# Binding an extended surface of CheW

The surface that the binder covers on the chemotaxis protein CheW from *Comamonas* runs along the target's N-terminal helix and onto neighbouring strands and loops. It mixes hydrocarbon side chains, charged groups and exposed backbone. The binder is a 78-residue minibinder whose two helices are the sites of the mutations described here. All structures and binding effects come from computation, and none has been measured.

Target sequence: MAERETLKDVQLRLLARLQAASAENVAVASWLAVECADLRLLLPLTQAGEIFSWSGTQPVPHARPWFLGVANLRGVLAGVIDLAMLLGAPVQARSEQALSECALVTMGAALEVNAALLIDRFAGLRGAQDFVATQPPAPDALPCMRAVQINARDEHWQILDLQTLAQDAAFLNIGA

Starting binder: LEEEIKILKFLIEILEEILKGYKEEIKKLRESPSAGSSPTQREILILQAFKHEIKVEIKKLKKRLKEVEKELKEAKKN

Structure prediction before any mutation:
């Protein structure tokens, strides 16, 4: 049985979130930290567009499992990609309740693709100062997977190159 | 159970006011003369992330509130 959260615990969690958004962190940040299933990912801030809460998609018949459909995001029609599934995480289709807690990160305008990436949770902003070590990508990593950043708690954060992802024909070959 | 209900309602009210503040700040930035600049767009993106996280927290608290209210109602039926 999970213990119930106190008011102090909620206040501390909210304070930590607000500190992560401080103007100083924004000025030196390079990445948006996100979690997709069990994956810890760093999305370059220069390659991300906007963030929307999940509000459903129009399904597309015969689409790949990681292609969730299309959505109208502030007047732009975008293909919605399950990023965890696309990257090979062992994820079953999400329940409607799980989707209601997800967010969409649109790919930046400079990438010239109308796509939004479904993520499970934001984990804040990160800059180079947040990491103590860097490793090259794993030998079997996808082309979009770049260096792995490691923080002082030995947490591994995978940098994802969204421009490489946007140029992958298999990723965007849906007739957009 | 009754005390937890009071706490949950109070937290939801606080978070809803915080959420309103984020919505207003995003609107203000979109209406500003610098709205098309890269620094302003990054600020909007970050505020959108926090807005989303607050919405999720409110949903979780409302779900917990309904569960506790149901438990209290069941306890009173005896």
């Amino acid at each position: 049985m999970a213990e119930r959260e106190t008011l102090k615990d909620v206040q501390l969690r909210l304070l930590a979130r607000l500190q992560a958004a401080s103007a100083e962190n924004v000025a030196v940040a390079s990445w948006l930290a996100v979690e997709c299933a069990d994956l810890r990912l760093l999305l370059p801030l220069t390659q991300a567009g906007e963030i929307f809460s999940w509000s459903g998609t129009q399904p597309v018949p015969h689409a790949r499992p990681w292609f969730l459909g299309v959505a109208n995001l502030r007047g732009v029609l975008a293909g919605v990609i399950d990023l965890a599934m696309l990257l090979g995480a062992p994820v079953q289709a999400r329940s409607e309740q799980a989707l209601s807690e997800c967010a969409l990160v649109t790919m930046g305008a400079a990438l010239e693709v109308n796509a939004a990436l479904l993520i499970d949770r934001f984990a804040g902003l990160r800059g180079a100062q947040d990491f103590v070590a860097t490793q090259p990508p794993a030998p079997d990593a996808l082309p979009c997977m770049r260096a792995v950043q490691i923080n002082a708690r030995d947490e591994h954060w995978q940098i994802l190159d969204l421009q490489t992802l946007a140029q992958d024909a298999a990723f965007l070959n849906i007739g957009a | 159970l009754e005390e937890e209900i009071k706490i949950l309602k109070f937290l939801i009210e606080i978070l809803e006011e915080i959420l309103k503040g984020y919505k207003e700040e995003i609107k203000k930035l979109r209406e500003s003369p610098s709205a098309g600049s890269s620094p302003t767009q990054r600020e909007i993106l970050i505020l959108q992330a926090f807005k989303h996280e607050i919405k999720v927290e409110i949903k979780k608290l409302k779900k917990r509130l309904k569960e506790v209210e149901k438990e209290l109602k069941e306890a009173k039926k005896n």

Each variant is built on the best design so far, called the reference, and compared with it. Mutated residues always belong to the binder.

## The second helix and its surroundings

The first variant has phenylalanine in place of Ala49, histidine in place of Phe50 and glutamine in place of Glu53, all in the second helix. The starting design has no reliably modelled position on the target, so the old residues have no assignable contacts. The binder bearing these mutations is predicted to engage the target more tightly, and becomes the reference. Phe49 rests on the target's strand residues Leu32, Phe122, Gly124 and Leu125, while His50 meets target Ala21 and Gln53 meets target Arg17. A ring filling a hydrophobic patch plausibly anchors the complex, although the three mutations cannot be credited separately.

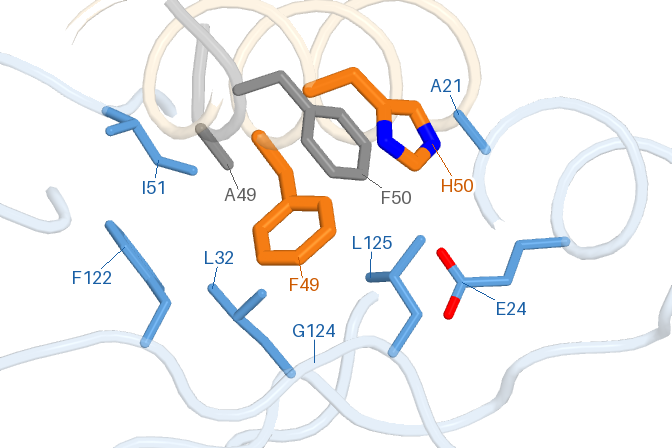
Phenylalanine in place of Ala49 and histidine in place of Phe50 near target Ala21, Leu32, Phe122 and Leu125, with old side chains gray, new ones orange and target residues blue. Each close-up shows one of several predicted models, with close polar atoms joined by dashes; the discussion ignores those that don't recur across predictions.

Next come methionine in place of Glu4, proline in place of Leu45 and tryptophan in place of Arg64. Glu4 touches target Leu7, and Leu45 lies against the target's Leu45, Ala48 and Ile51. Arg64 contacts target Arg4 and Leu7 and hydrogen-bonds to the backbone of target Glu5. This variant is expected to bind far less avidly than the reference, and no dependable complex emerges. Proline, which cannot donate a backbone hydrogen bond, may distort the helix, and tryptophan may fit poorly at a polar site.

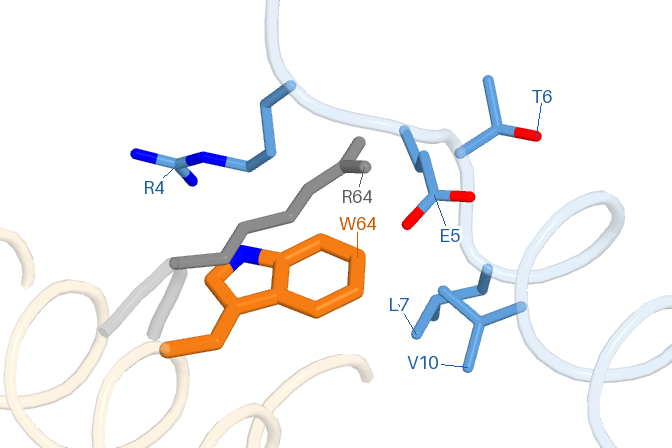
Tryptophan in place of Arg64, with target Arg4, Glu5 and Leu7.

Another variant carries valine in place of Ile46, which touches target Leu125, and arginine in place of Gln53, which touches target Arg17. The model indicates severely impaired binding, with the binder's placement left uncertain. Valine offers less hydrophobic reach, and the new arginine would put like charges together. Either could be responsible.

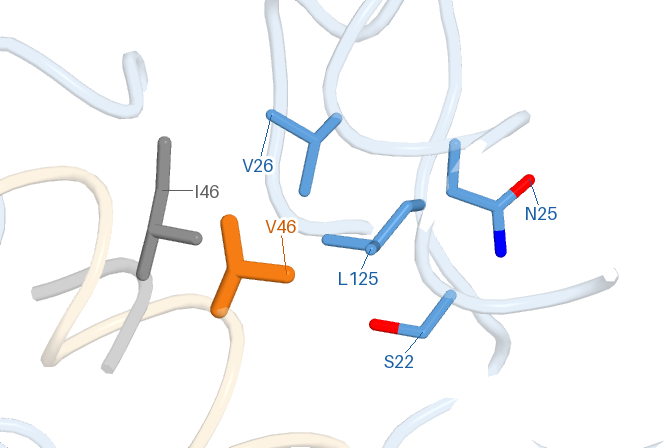
Valine in place of Ile46, with target Val26 and Leu125.

Serine in place of Glu4 is then combined with methionine in place of Leu11 and alanine in place of Arg42. The old residues respectively touch target Leu7, touch target Gln11 and hydrogen-bond to the backbone of target Ala29. With these mutations, the predicted hold on the target loosens sharply, and the binder finds no settled position. Alanine cannot supply arginine's hydrogen bond and serine has little reach, so the interface may weaken at both ends.

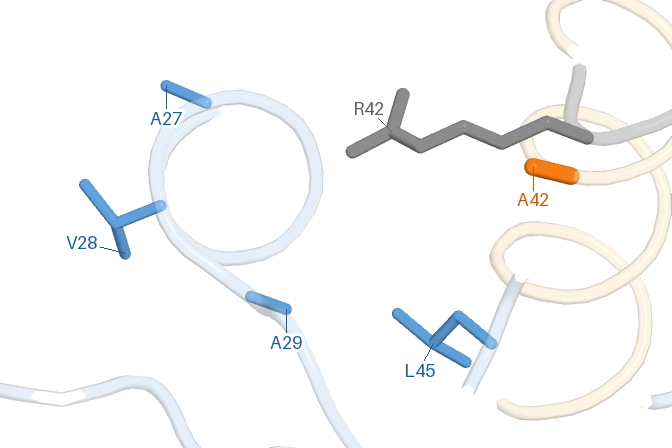
Alanine in place of Arg42, with target Ala27, Val28 and Ala29.

The following variant has valine in place of Ile18, which lies on target Leu18, and tryptophan in place of Phe49, which occupies the patch around target Phe122. If these mutations go ahead, the reference is expected to remain by far the better binder. No credible docking is found. The patch may be too confined for tryptophan, though the shortened side chain at 18 could also contribute.

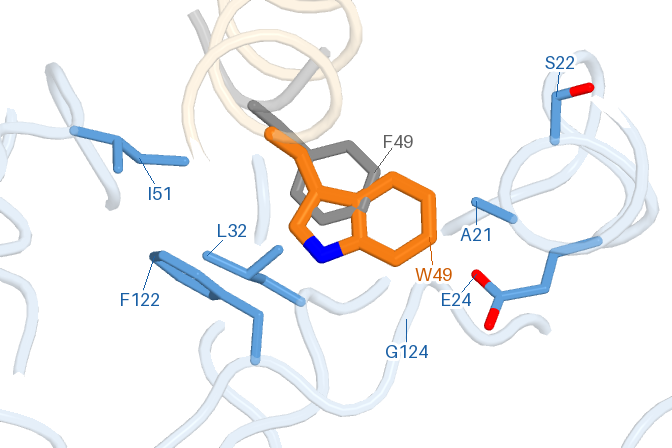
Tryptophan in place of Phe49, with target Leu32, Ile51, Phe122 and Gly124.

## The charged borders

Phenylalanine in place of Arg30, in the first helix, is paired with histidine in place of Lys60, in the second. Arg30 forms a salt bridge with target Glu50 but presses against the like-charged target Arg74, and Lys60 sits near target Arg13. For this binder, the pair is predicted to help binding, and the variant becomes the reference. Phe30 lies against Glu50 and Arg74, and His60 hydrogen-bonds to target Glu101. The binder's Gln48 and His52 gain hydrogen bonds to target Glu50 and Ser53, respectively. Relief of charge repulsion probably outweighs the lost salt bridge.

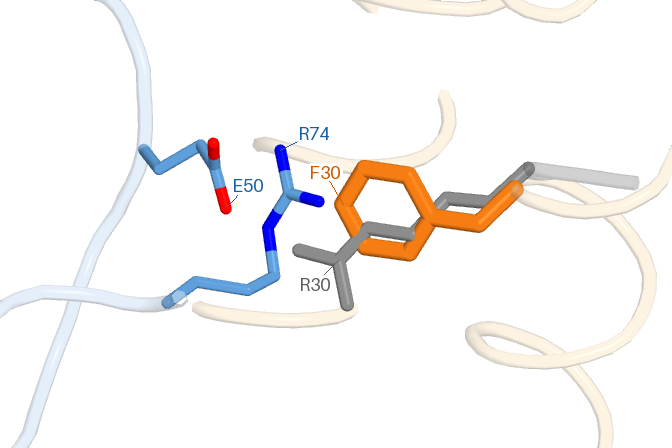
Phenylalanine in place of Arg30, with target Glu50 and Arg74.

Facing the target's N-terminal region are valine in place of Leu15, aspartate in place of Glu57 and asparagine in place of Arg64. Leu15 and Glu57 touch target Leu14, and Glu57 also forms salt bridges with target Arg13 and Arg17. Arg64 bonds to the target's Glu5 backbone, close to the positive charge of Arg4. The binder bearing these mutations is computed to engage the target more tightly, and takes over as the reference. The smaller residues preserve the packing on Leu14, the salt bridges and the backbone bond. Asp57 also packs against Arg17, and the binder's Val68 and Glu71 now reach Arg4. Removing another repulsive charge may allow this closer approach.

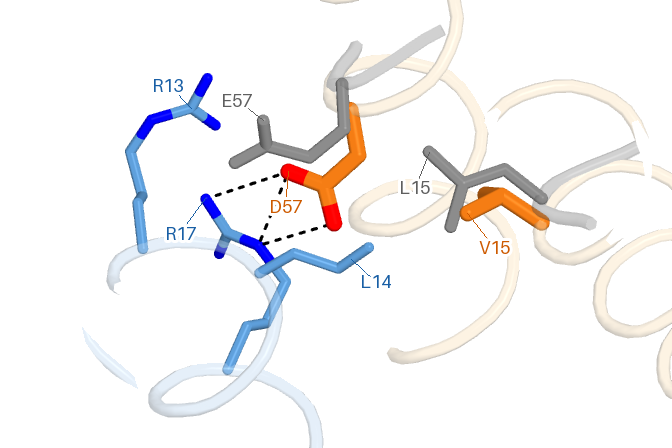
Aspartate in place of Glu57 and valine in place of Leu15, with target Arg13, Leu14 and Arg17.

## The strands and the adjoining loop

The next variant has tyrosine in place of Phe30, lysine in place of Ile46 and methionine in place of Gln48. Phe30 rests on target Arg74 and Ile46 on target Leu125, while Gln48 hydrogen-bonds to target Glu50 and the backbone of target Ile51. The variant is predicted to bind much less avidly than the reference, and its orientation is unresolved. Lysine would bring a charge to a hydrophobic contact, and methionine cannot reproduce glutamine's hydrogen bonds.

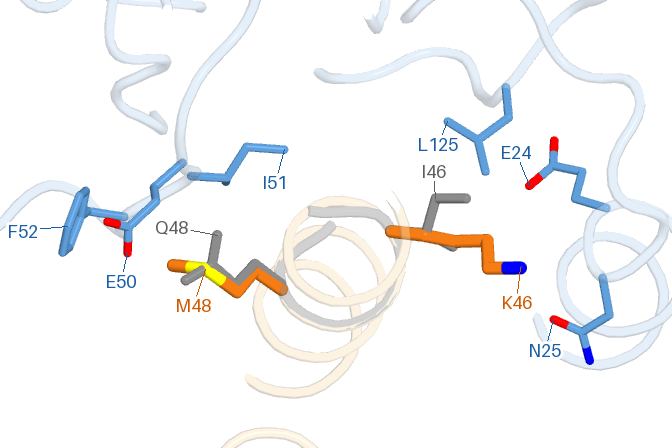
Lysine in place of Ile46 and methionine in place of Gln48, laid onto the earlier design's pose near target Glu50, Ile51 and Leu125.

Phenylalanine in place of Arg42 accompanies threonine in place of Phe49 and alanine in place of Gln53. Arg42 bonds to the target's Ala29 backbone, Phe49 fills the hydrophobic patch, and Gln53 touches target Arg17 and Phe122. Modelling gives greatly impaired binding and no trustworthy complex. The smaller residues probably leave the centre underpacked, while phenylalanine at 42 forfeits the backbone bond.

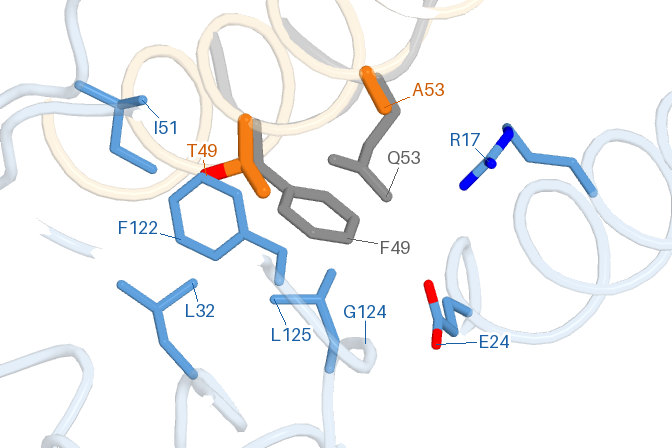
Threonine in place of Phe49 and alanine in place of Gln53, laid onto the earlier design's pose near target Arg17, Leu32, Phe122 and Leu125.

A further variant carries tryptophan in place of Phe30, glycine in place of Gln53 and glutamate in place of His60. The old residues contact the target at Arg74, at Arg17 and Phe122, and at Glu101, respectively. With these mutations, the modelled hold loosens greatly. Trp30 still covers target Glu50 and Arg74, but Gly53 only grazes Arg17, and Glu60 no longer engages Glu101. The binder's His52 also loses its bonds to target Ser53 and the Glu101 backbone. Glycine may destabilize the helix, and glutamate is a poor partner for another acid.

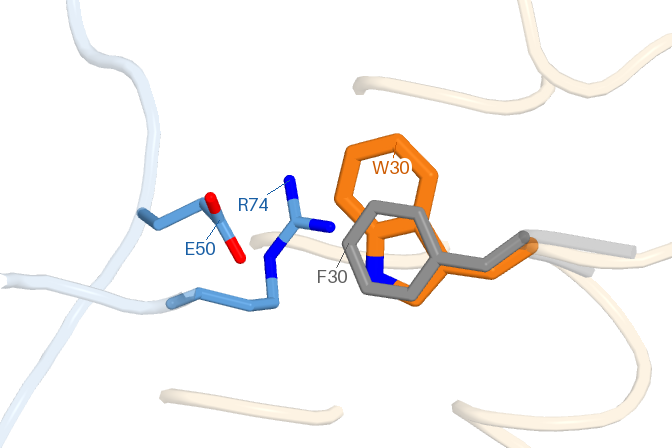
Tryptophan in place of Phe30, with target Glu50 and Arg74.

## The periphery and its links to the centre

Glutamate in place of Phe10 and threonine in place of Glu17 alter positions with no persistent target contact. They come with glutamine in place of Asn64, which bonds to the target's Glu5 backbone. If these mutations go ahead, the reference is predicted to be outperformed, so this variant replaces it. Gln64 keeps the bond and adds packing on target Arg4, while the binder's Glu71 gives up its packing there. Glutamine's extra length may help, but Glu10 and Thr17 still make no lasting contact, and the contacts cannot explain any part they play.

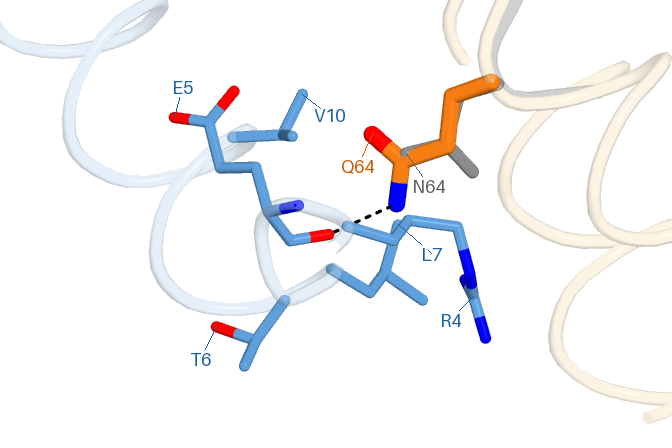
Glutamine in place of Asn64, with target Arg4, Glu5 and Leu7.

Leucine in place of Glu4 is joined by tyrosine in place of Phe30 and lysine in place of Glu71. Both glutamates form salt bridges with target Arg4, Glu4 also touches target Leu7, and Phe30 rests on target Arg74. For this binder, the combination is expected to hinder binding. Tyr30 adds hydrogen bonds to target Glu50 and Arg74, but the binder's Gln48 loses its bond to Glu50. Leu4 scarcely reaches Leu7, and Lys71 has no stable partner. Losing the acids around Arg4 probably costs more than tyrosine returns.

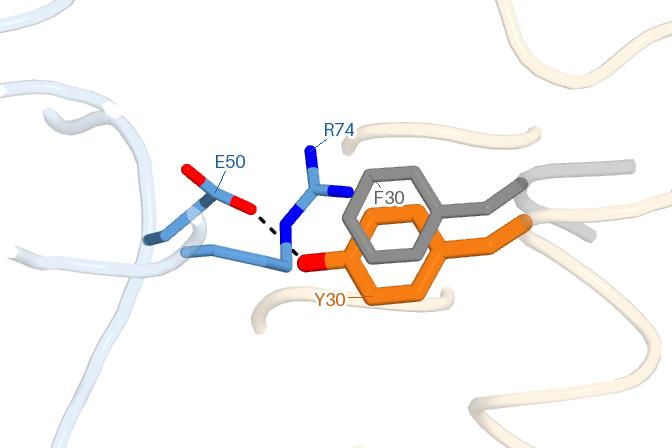
Tyrosine in place of Phe30, with target Glu50 and Arg74.

Then come asparagine in place of Phe30, phenylalanine in place of His52 and tyrosine in place of Glu71. Phe30 and Glu71 engage target Arg74 and Arg4, respectively. His52 packs against target Ala103 and Phe122 and hydrogen-bonds to target Ser53 and the Glu101 backbone. The binder bearing these mutations is predicted to engage the target far less tightly than the reference does. Asn30 and Tyr71 make no sustained contact, and Phe52 occupies histidine's site without its hydrogen bonds. That site seems to need polar atoms as well as a ring, though the other losses confound the comparison.

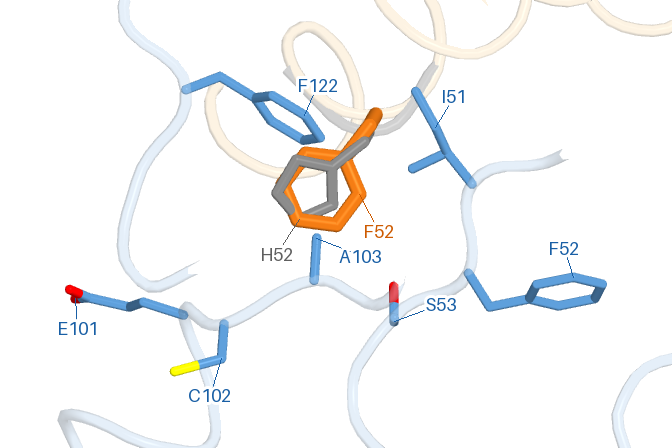
Phenylalanine in place of His52, with target Ser53, Glu101, Ala103 and Phe122.

Glutamine in place of Glu4 is tested with isoleucine in place of Arg42 and lysine in place of His60. Glu4 pairs with target Arg4, Arg42 bonds to the target backbone at Val26 and Ala29, and His60 bonds to target Glu101. The variant is predicted to bind less avidly than the reference. Gln4 retains only packing on target Leu7, Ile42 shifts to target Leu45 and Thr46, and the binder's Gln64 loses its contacts. Lys60 forms a salt bridge with Glu101 but lies near target Arg13. The new contacts apparently do not repay the lost polar bonds and added repulsion.

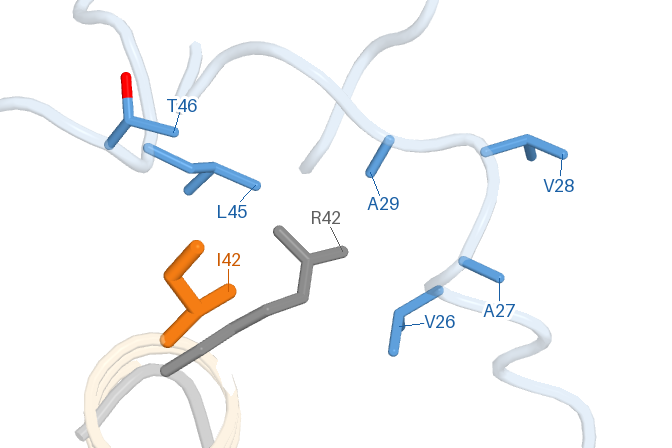
Isoleucine in place of Arg42, with target Val26, Ala29, Leu45 and Thr46.

Arginine in place of Phe30, which rests on target Arg74, is paired with glutamate in place of His60, which bonds to target Glu101. The calculation points to impaired binding. Arg30 regains its salt bridge with target Glu50 along with its proximity to Arg74, and Glu60 lies near the like-charged target Glu5. The binder's His52 loses its hydrogen bonds, as in the other Glu60 variant, suggesting that an acid at 60 disturbs this neighbouring site.

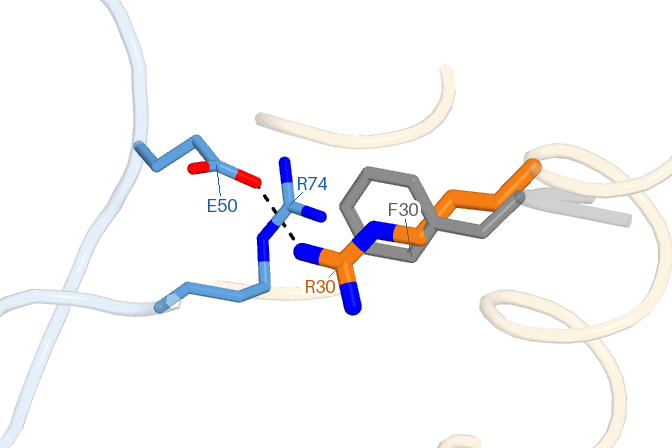
Arginine in place of Phe30, with target Glu50 and Arg74.

## What CheW asks of a binder

The best design is the variant that introduces Glu10, Thr17 and Gln64. It also carries the earlier Val15, Phe30, Phe49, His50, Gln53, Asp57 and His60. Its interface is modelled with confidence, and its predicted binding far exceeds that of the starting design.

Final binder: LEEEIKILKELIEIVETILKGYKEEIKKLFESPSAGSSPTQREILILQFHKHQIKVDIKHLKKQLKEVEKELKEAKKN

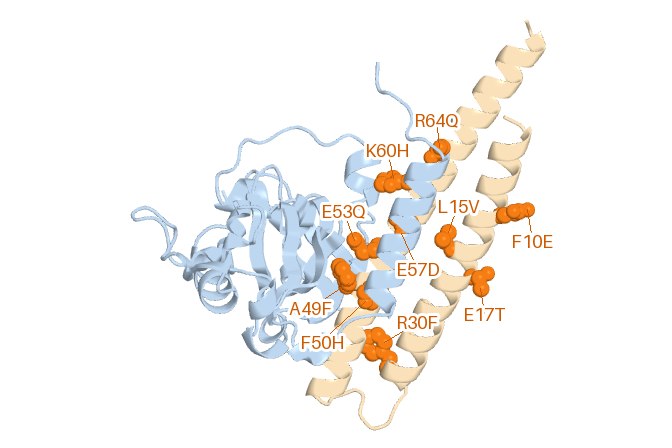
The whole final complex, with the target pale blue, the binder pale orange and side chains that differ from the start shown as orange spheres.

Because the mutations come in groups, preferences at single positions are inferences. The predictions favor a hydrophobic centre, with binder Phe49 on target Phe122, Gly124 and Leu125, flanked by binder Leu45 and Ile46. Aliphatic residues at binder positions 7, 8, 15 and 18 cover the leucines of the target's N-terminal helix.

Around this core, the predictions favor hydrogen-bonding side chains: binder Arg42, Gln48, His52 and Gln64 all reach target backbone, and Gln53 packs between target Arg17 and Phe122. Acids suit binder position 57, opposite target Arg13 and Arg17, and positions 4 and 71, beside target Arg4. Where the target presents both charges, side chains without a fixed charge fare best, with phenylalanine at 30 and histidine at 60.

The changes to avoid, on these predictions, are like charges at the borders, proline or glycine within the second helix, much larger or smaller residues at 49, and nonpolar replacements for the side chains that bond to the target's backbone.